Substitutions in an antibody Fv against a Streptomyces YdhG-like protein

The target was a YdhG-like domain-containing protein from Streptomyces, and its site consisted mainly of strands and loops.

Target sequence: MDVTAYLEAAPEDRRPALARLRELCVAELPGFEEGIAYGMPVYVRPGGTEAEIAWANQKQYISFYLMRTDLRDALADRLAGHDMGKSCLRFRNPAKVDFDLLRDLLRATAQAGPGRVC

Starting Fv: VH: QVQLVQSGAEVKKPGSSVKVSCKASGYTFDRNNLHWVRQAPGQGLEWMGEIKIAMGLTDYNQRFKGRVTITADESTSTAYMELSSLRSEDTAVYYCARLLSSYIGAFDIWGQGTLVTVSS VL: DIVMTQTPLSLSVTPGQPASISCRSSQSLVDSEGNNRLHWYLQKPGQSPQLLIYEASKRFSGVPDRFSGSGSGTDFTLKISRVEAEDVGVYYCMQITFGRATFGQGTKLEIK

Predicted complex (target, then binder):
């Protein structure tokens, strides 16, 4: 399965938001390799050995994972007030996905060198 | 002192399931990922899968996909590996292993191993 | 998957003599920071594996200095300068990429 097939399997009410999320990841993570790991879309920096970004269509919400623990700590204020599950951002309403936040996280990831992941 | 203590040996019939536990002590359980590795008698080491405990994420060796389920209970600092539809070739010692860090990628602590024997 | 190939698969050594074990990976194990993500384990008879060398050349805590690791990229070597009876067992090289581990076939070390 690839990320295109993953998107096509998503519910119609979520598919536009997930497609936009994928486009944002591709745009903001130049040179990163897109793939499937842990049953979800992941992004790995050039020469990297671990996923740094992931997103998923979950049963109850759209999830976004910033797997860089150093960046999560550095951006703690930016993440404040968002629904954080098992170390991921949760968006229950696809119309309310905070793409400005996600862009900030993706840009921080692309601008940072390699670092600690979970 | 950091250690992983596994459940005792099991004898199972073909077609059944086994669930091996791995209890961690001496460190913060969700700080490290756990992996499962097995070794058939006289054979080498075979990776089965991992769990990223802090994120609740699992990944499995394609060879076992569909038969292996890895879980963790943070309240008891215990990970579990369940292997279903057992066959005689699943007779092996099953190990849990702590990943030192995703950055280094080495297993620094291993459980004592759990022998699972599958026989008619 | 990254394939790990060990040679020899078995060796028999006179006590006090050196031993050398080779591990070759199907892909470079150098990460973006220049570290070689290749590790060596020893499994003594009847025991769990134990970490000897991590990141190609770094001795793990408590490992005697007669053990050394070297190599880069796809070619790695474990050396024992003077083999002792307690070194008997099976040696494995291993790597993890994207959280997925692969092991070499193992090298059984015996004493002559």
């Amino acid at each position: 399965m690839d990320v295109t097939a993953y998107l096509e399997a998503a519910p119609e009410d979520r598919r536009p938001a997930l497609a936009r999320l994928r486009e944002l990841c591709v745009a903001e993570l130049p040179g990163f390799e897109e793939g499937i790991a842990y049953g979800m879309p992941v992004y790995v920096r050039p020469g990297g050995t671990e996923a740094e970004i992931a997103w998923a269509n979950q049963k109850q919400y759209i999830s976004f994972y910033l797997m860089r623990t150093d960046l999560r700590d550095a951006l703690a204020d930016r993440l404040a007030g968002h629904d954080m599950g098992k170390s991921c951002l949760r968006f229950r309403n696809p119309a309310k996905v905070d793409f400005d936040l996600l862009r900030d996280l993706l840009r921080a990831t692309a601008q940072a060198g390699p670092g600690r992941v979970c | 002192q950091v250690q992983l203590v596994q459940s005792g040996a099991e004898v199972k019939k073909p077609g059944s399931s086994v669930k091996v536990s791995c209890k961690a002590s001496g460190y913060t359980f969700d700080r490290n990922n756990l992996h499962w590795v097995r070794q058939a008698p006289g054979q080498g080491l075979e990776w089965m899968g991992e769990i990223k405990i802090a994120m609740g994420l699992t990944d499995y060796n394609q060879r076992f996909k569909g038969r292996v389920t890895i879980t963790a209970d943070e309240s008891t600092s215990t990970a579990y590996m369940e292997l279903s539809s057992l066959r005689s070739e699943d007779t092996a010692v099953y190990y849990c292993a702590r990943l030192l860090s995703s950055y280094i990628g080495a297993f620094d602590i291993w459980g004592q191993g759990t022998l699972v024997t599958v026989s008619s | 998957d990254i394939v790990m190939t060990q040679t020899p698969l078995s060796l028999s050594v006179t006590p006090g003599q050196p031993a050398s074990i080779s591990c070759r990976s199907s892909q470079s194990l150098v990460d973006s920071e220049g570290n070689n993500r290749l590790h060596w384990y020893l499994q003594k008879p009847g025991q769990s594996p134990q970490l000897l060398i991590y990141e190609a050349s770094k001795r793990f805590s408590g490992v005697p200095d007669r053990f050394s690791g070297s190599g880069s990229g796809t070619d790695f070597t474990l050396k024992i300068s003077r083999v002792e009876a307690e070194d008997v067992g099976v040696y494995y090289c291993m790597q993890i990429t994207f959280g997925r581990a692969t092991f070499g076939q193992g090298t059984k070390l015996e004493i002559k």

The site included a nonpolar patch (Y38, M40, Y65, M67), acidic E33 and E50, and basic K86 and R116. Binder residues carry the prefix VH or VL, unprefixed residues belong to the target, and numbering is sequential along each chain. All structures and outcomes were computed, with nothing measured in a laboratory.

Design 1. VH S102->D replaced a CDR-H3 serine that lay against E50 and hydrogen-bonded to the C118 backbone. With it in place, predicted binding fell, and the starting Fv remained the running best. The aspartate touched V117 but lost the hydrogen bond and sat close to E50, where like charges probably repelled.

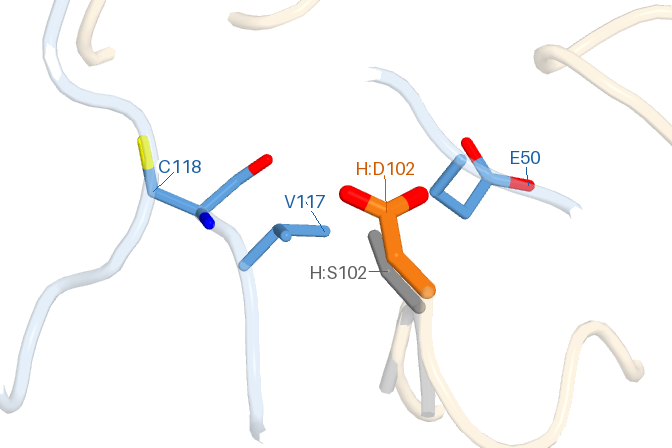
VH S102->D beside E50, V117 and C118, with the old side chain gray, the new one orange and target residues blue. Only one of the repeated predictions is pictured each time, with dashes for its possible hydrogen bonds; some don't hold up in repeat predictions, and the text doesn't count them.

Design 2. VL F98->Y altered a CDR-L3 residue that contacted V44, T49 and E50. The variant was predicted to bind much like the running best and was not kept. Tyrosine lost the E50 contact but retained V44 and a backbone hydrogen bond with T49, suggesting that either aromatic ring could serve.

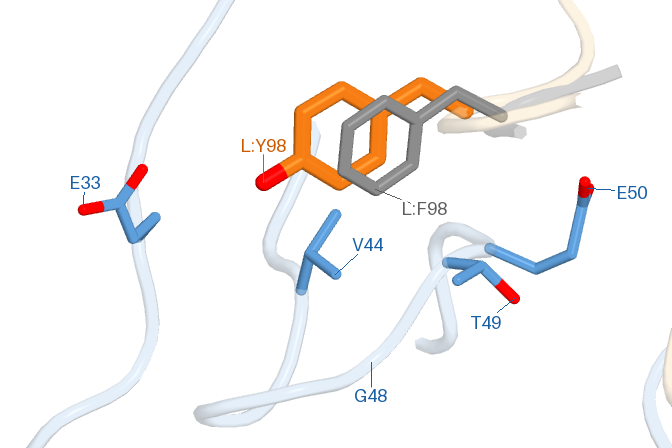
VL F98->Y among target E33, V44, G48, T49 and E50.

Design 3. VH I53->D replaced a CDR-H2 isoleucine that only grazed K86. It appeared highly beneficial to predicted binding and became the running best. The aspartate formed a salt bridge and a backbone hydrogen bond with K86, which lost its salt bridge to VH E74. The pose shifted, bringing VH E50 against Y38 and VH K52 against C118, while VH D59 hydrogen-bonded to the Y38 backbone. Both the charge pairing and the repositioning plausibly contributed.

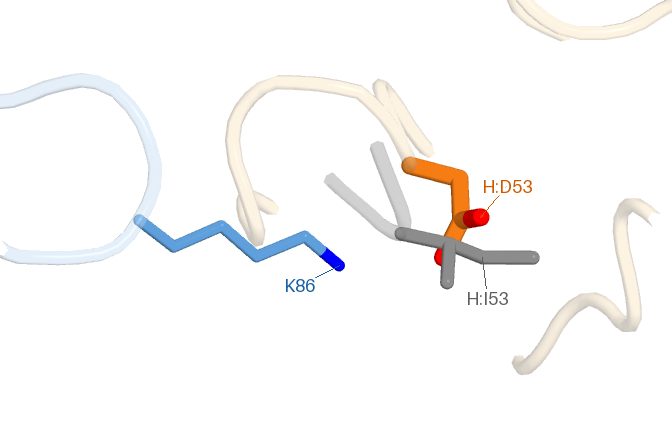
VH I53->D beside target K86.

Design 4. VH S101->K changed a CDR-H3 residue with no lasting target contact. Modelled binding showed a loss relative to the running best, so serine stayed. Lysine found no partner either, and backbone hydrogen bonds from VH S102 and VH Y103 to T49 disappeared, while VH E50 neared target E50. The longer, charged side chain may have disturbed the loop.

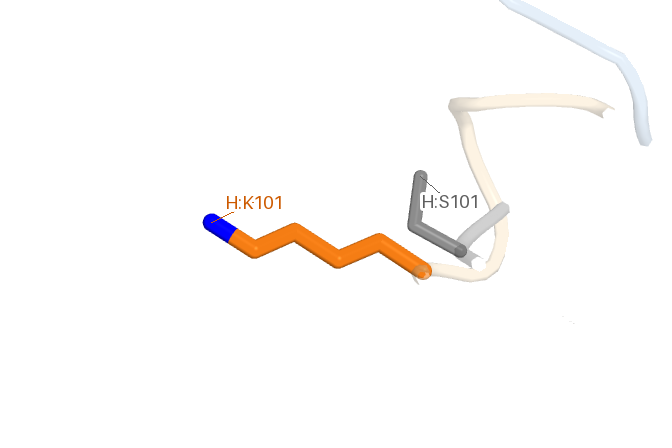
VH S101->K, with no target residue near enough to draw.

Design 5. VL F98->R removed a ring that now rested on E33, E34, G35, V42 and V44. It was flagged for a large predicted affinity loss and discarded. Arginine formed a salt bridge with E33 and a backbone hydrogen bond with T49, but left E34, G35 and V42. The charge pair apparently could not replace broad aromatic packing.

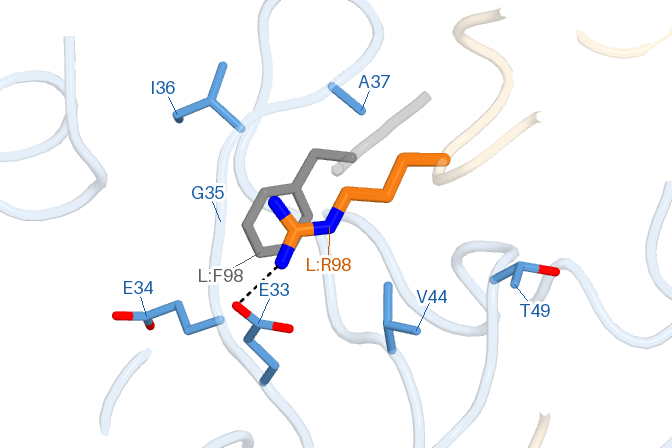
VL F98->R near target E33 through A37, V44 and T49.

Design 6. VH K52->H, VH L57->Y and VL F98->H were combined. In CDR-H2, the lysine had paired with E50 and touched C118, and the leucine had covered Y38, M40 and Y65; the phenylalanine had lain across E33 to G35, V42 and V44. The computed binding verdict was strongly unfavorable, and none was retained. No reliable pose emerged, so contacts could not explain the loss.

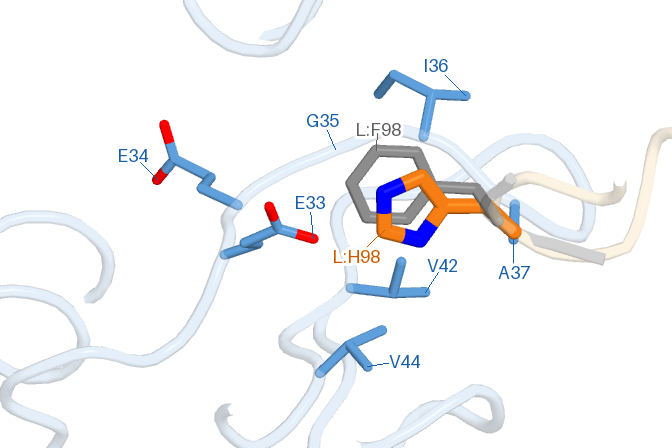
VL F98->H laid onto the earlier design's pose, near target E33 through A37, V42 and V44.

Design 7. VH N32->Y enlarged a CDR-H1 residue that made no consistent target contact. With it in place, predicted binding fell sharply, and it was dropped. Tyrosine also stayed off the target, but the pose moved. Some contacts formed elsewhere, while those gained in design 3 by VH E50, VH K52 and VH D59 were lost, suggesting an indirect effect of the added bulk.

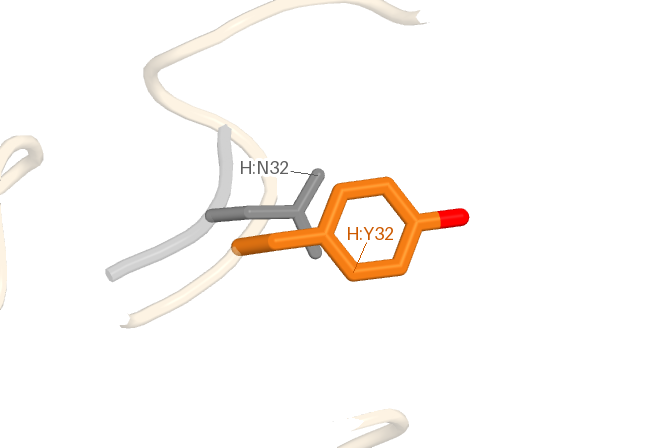
VH N32->Y, with the old binder laid onto the new pose and no target residue near enough to draw.

Design 8. VH R31->D, VH L57->M and VL R100->V came together. The CDR-H1 arginine had brushed R116, the leucine had covered Y38, M40 and Y65, and the CDR-L3 arginine had no regular partner on the target. The variant was predicted to bind far more loosely and was set aside. VH D31 lay against R116, methionine added M67 to the leucine's contacts, and valine remained unengaged. These contacts did not account for the decline.

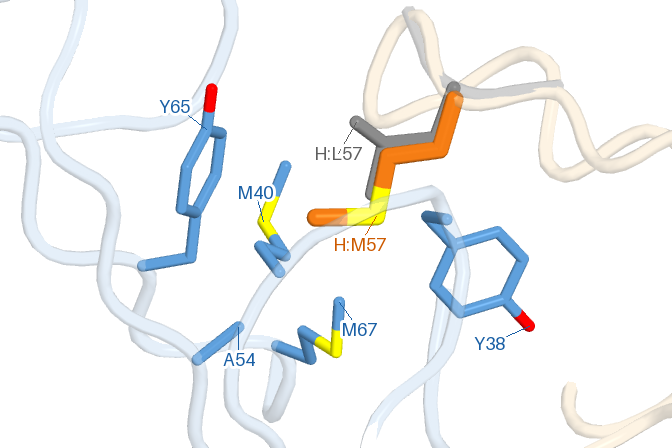
VH L57->M among target Y38, M40, Y65 and M67.

Design 9. VH S102->Q replaced a serine that now touched E50 and V117 and hydrogen-bonded to the backbones of T49, E50 and V117. It appeared inconsequential for predicted binding and was not adopted. Glutamine preserved these interactions, although VH L99 lost contact with E50. Together with design 1, this suggested that the position tolerated extra length better than negative charge.

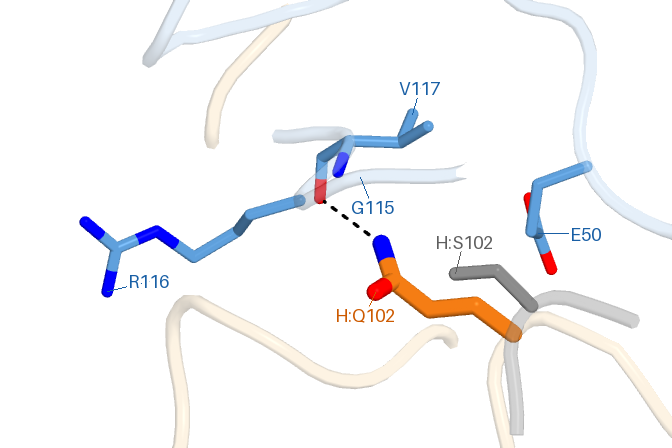
VH S102->Q beside target E50, G115, R116 and V117.

Design 10. VH N32->P, VH L57->K and VH Y103->H were made together. The asparagine had no stable target contact, the leucine had occupied the nonpolar patch, and the CDR-H3 tyrosine had rested on P114 and G115, hydrogen-bonding to T49 and G115. Modelled binding showed a large loss, leaving the running best unchanged. The pose was too uncertain to interpret, although a charge on the nonpolar patch or a proline-constrained loop could have contributed.

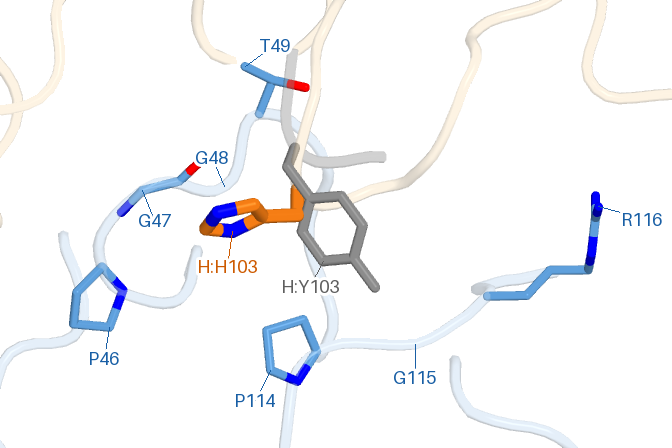
VH Y103->H near target P46 through T49 and P114 through R116.

Design 11. VH N33->H, VH D53->K and VH L57->I replaced, respectively, a CDR-H1 residue that grazed Y38 and E50, the salt-bridge partner of K86, and the leucine on the nonpolar patch. The set was flagged for a large predicted affinity loss and rejected. The Fv could not be placed with confidence. Repulsion between VH K53 and K86 was plausible, but was not tested alone.

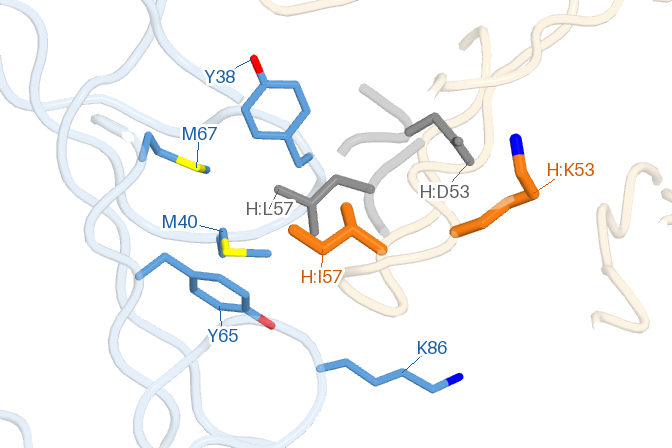
VH L57->I and VH D53->K with target Y38, M40, Y65, M67 and K86.

Design 12. VH R31->D, VH Y103->G and VL D31->T were combined. The arginine had brushed R116, the tyrosine had engaged T49, P114 and G115, and the CDR-L1 aspartate had hydrogen-bonded to the G47 backbone. The computed binding verdict was favorable, and all three entered the running best. VH D31 and VH G103 only skimmed C118 and T49, respectively, and VH S102 lost backbone hydrogen bonds to T49 and E50. However, VL T31 settled against G47, and VL N35 hydrogen-bonded to the G47 backbone. A better fit of CDR-L1 may have outweighed the losses, though no single substitution could be credited.

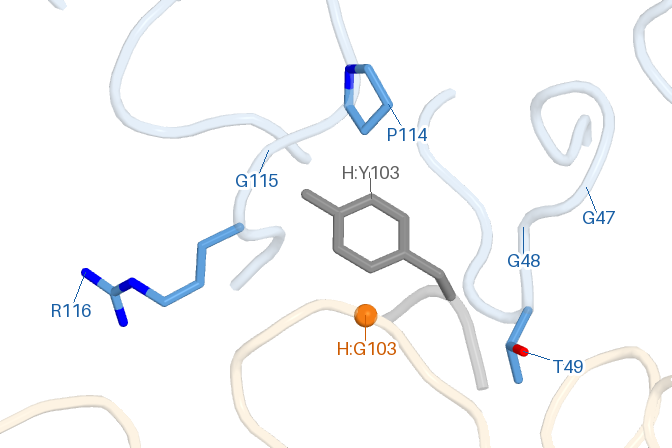
VH Y103->G near target G47 through T49 and P114 through R116.

Design 13. VH D30->E, VH E50->D and VH L57->T altered a CDR-H1 salt bridge to R116, a CDR-H2 residue that touched and hydrogen-bonded to Y38, and the leucine on Y38, M40 and Y65. The variant was predicted to bind more loosely and was not kept. VH E30 lost the salt bridge, VH D50 kept only its hydrogen bond, and VH T57 reached only Y38. The lost charge pair and thinner packing were both likely contributors.

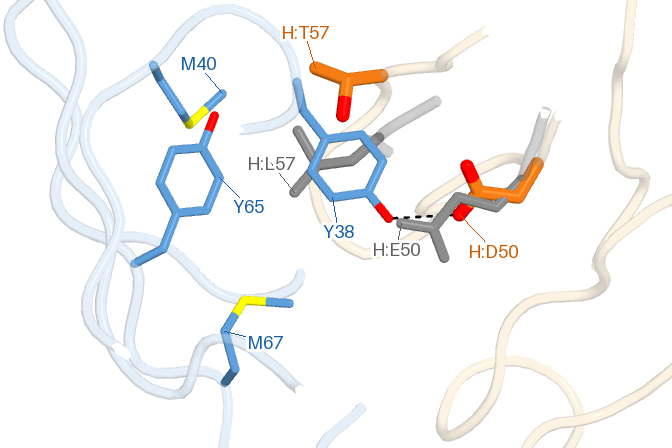
VH L57->T and VH E50->D with target Y38, M40, Y65 and M67.

Design 14. VH I104->V shortened a CDR-H3 residue in marginal contact with T49. Predicted binding was about that of the running best, so isoleucine stayed. Valine touched T49 just as lightly, and VH G103 gained a backbone hydrogen bond to it. The deleted methyl group apparently contributed little.

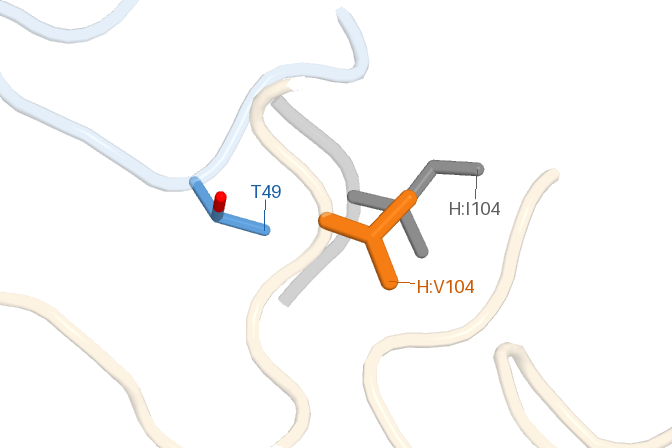
VH I104->V beside target T49.

The best overall was design 12, carrying VH R31->D, VH I53->D, VH Y103->G and VL D31->T. Its interface was modelled with confidence, and its predicted binding was far better than that of the starting Fv.

Final Fv: VH: QVQLVQSGAEVKKPGSSVKVSCKASGYTFDDNNLHWVRQAPGQGLEWMGEIKDAMGLTDYNQRFKGRVTITADESTSTAYMELSSLRSEDTAVYYCARLLSSGIGAFDIWGQGTLVTVSS VL: DIVMTQTPLSLSVTPGQPASISCRSSQSLVTSEGNNRLHWYLQKPGQSPQLLIYEASKRFSGVPDRFSGSGSGTDFTLKISRVEAEDVGVYYCMQITFGRATFGQGTKLEIK

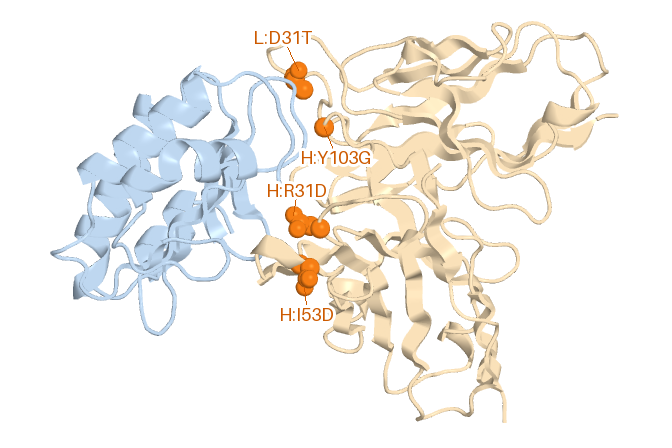
The whole final complex, with the target pale blue, the binder pale orange and side chains that differ from the start as orange spheres.

The predictions favored nonpolar side chains at VH 55 and VH 57, where methionine and leucine together covered Y38, M40, Y65 and M67, and an aromatic ring at VL 98 over E33 to G35, V42 and V44. Around these, VH E50 and VH D59 hydrogen-bonded to Y38, and salt bridges joined VH K52 to target E50, VH D30 to R116 and VL R37 to target E33. Aspartate at VH 53, near K86, gave the largest predicted gain, although VH E74 held the K86 salt bridge in the final model. Glycine at VH 103, threonine at VL 31 and aspartate at VH 31 were favored as a set, with CDR-L1 lying against G47.

The predictions disfavored aspartate at VH 102 beside target E50, arginine at VL 98, and the larger lysine at VH 101 or tyrosine at VH 32, even though those last two positions lacked steady target contact. Every design that replaced VH L57 also fared worse, but each carried other substitutions, so keeping leucine there was prudent rather than shown to be essential.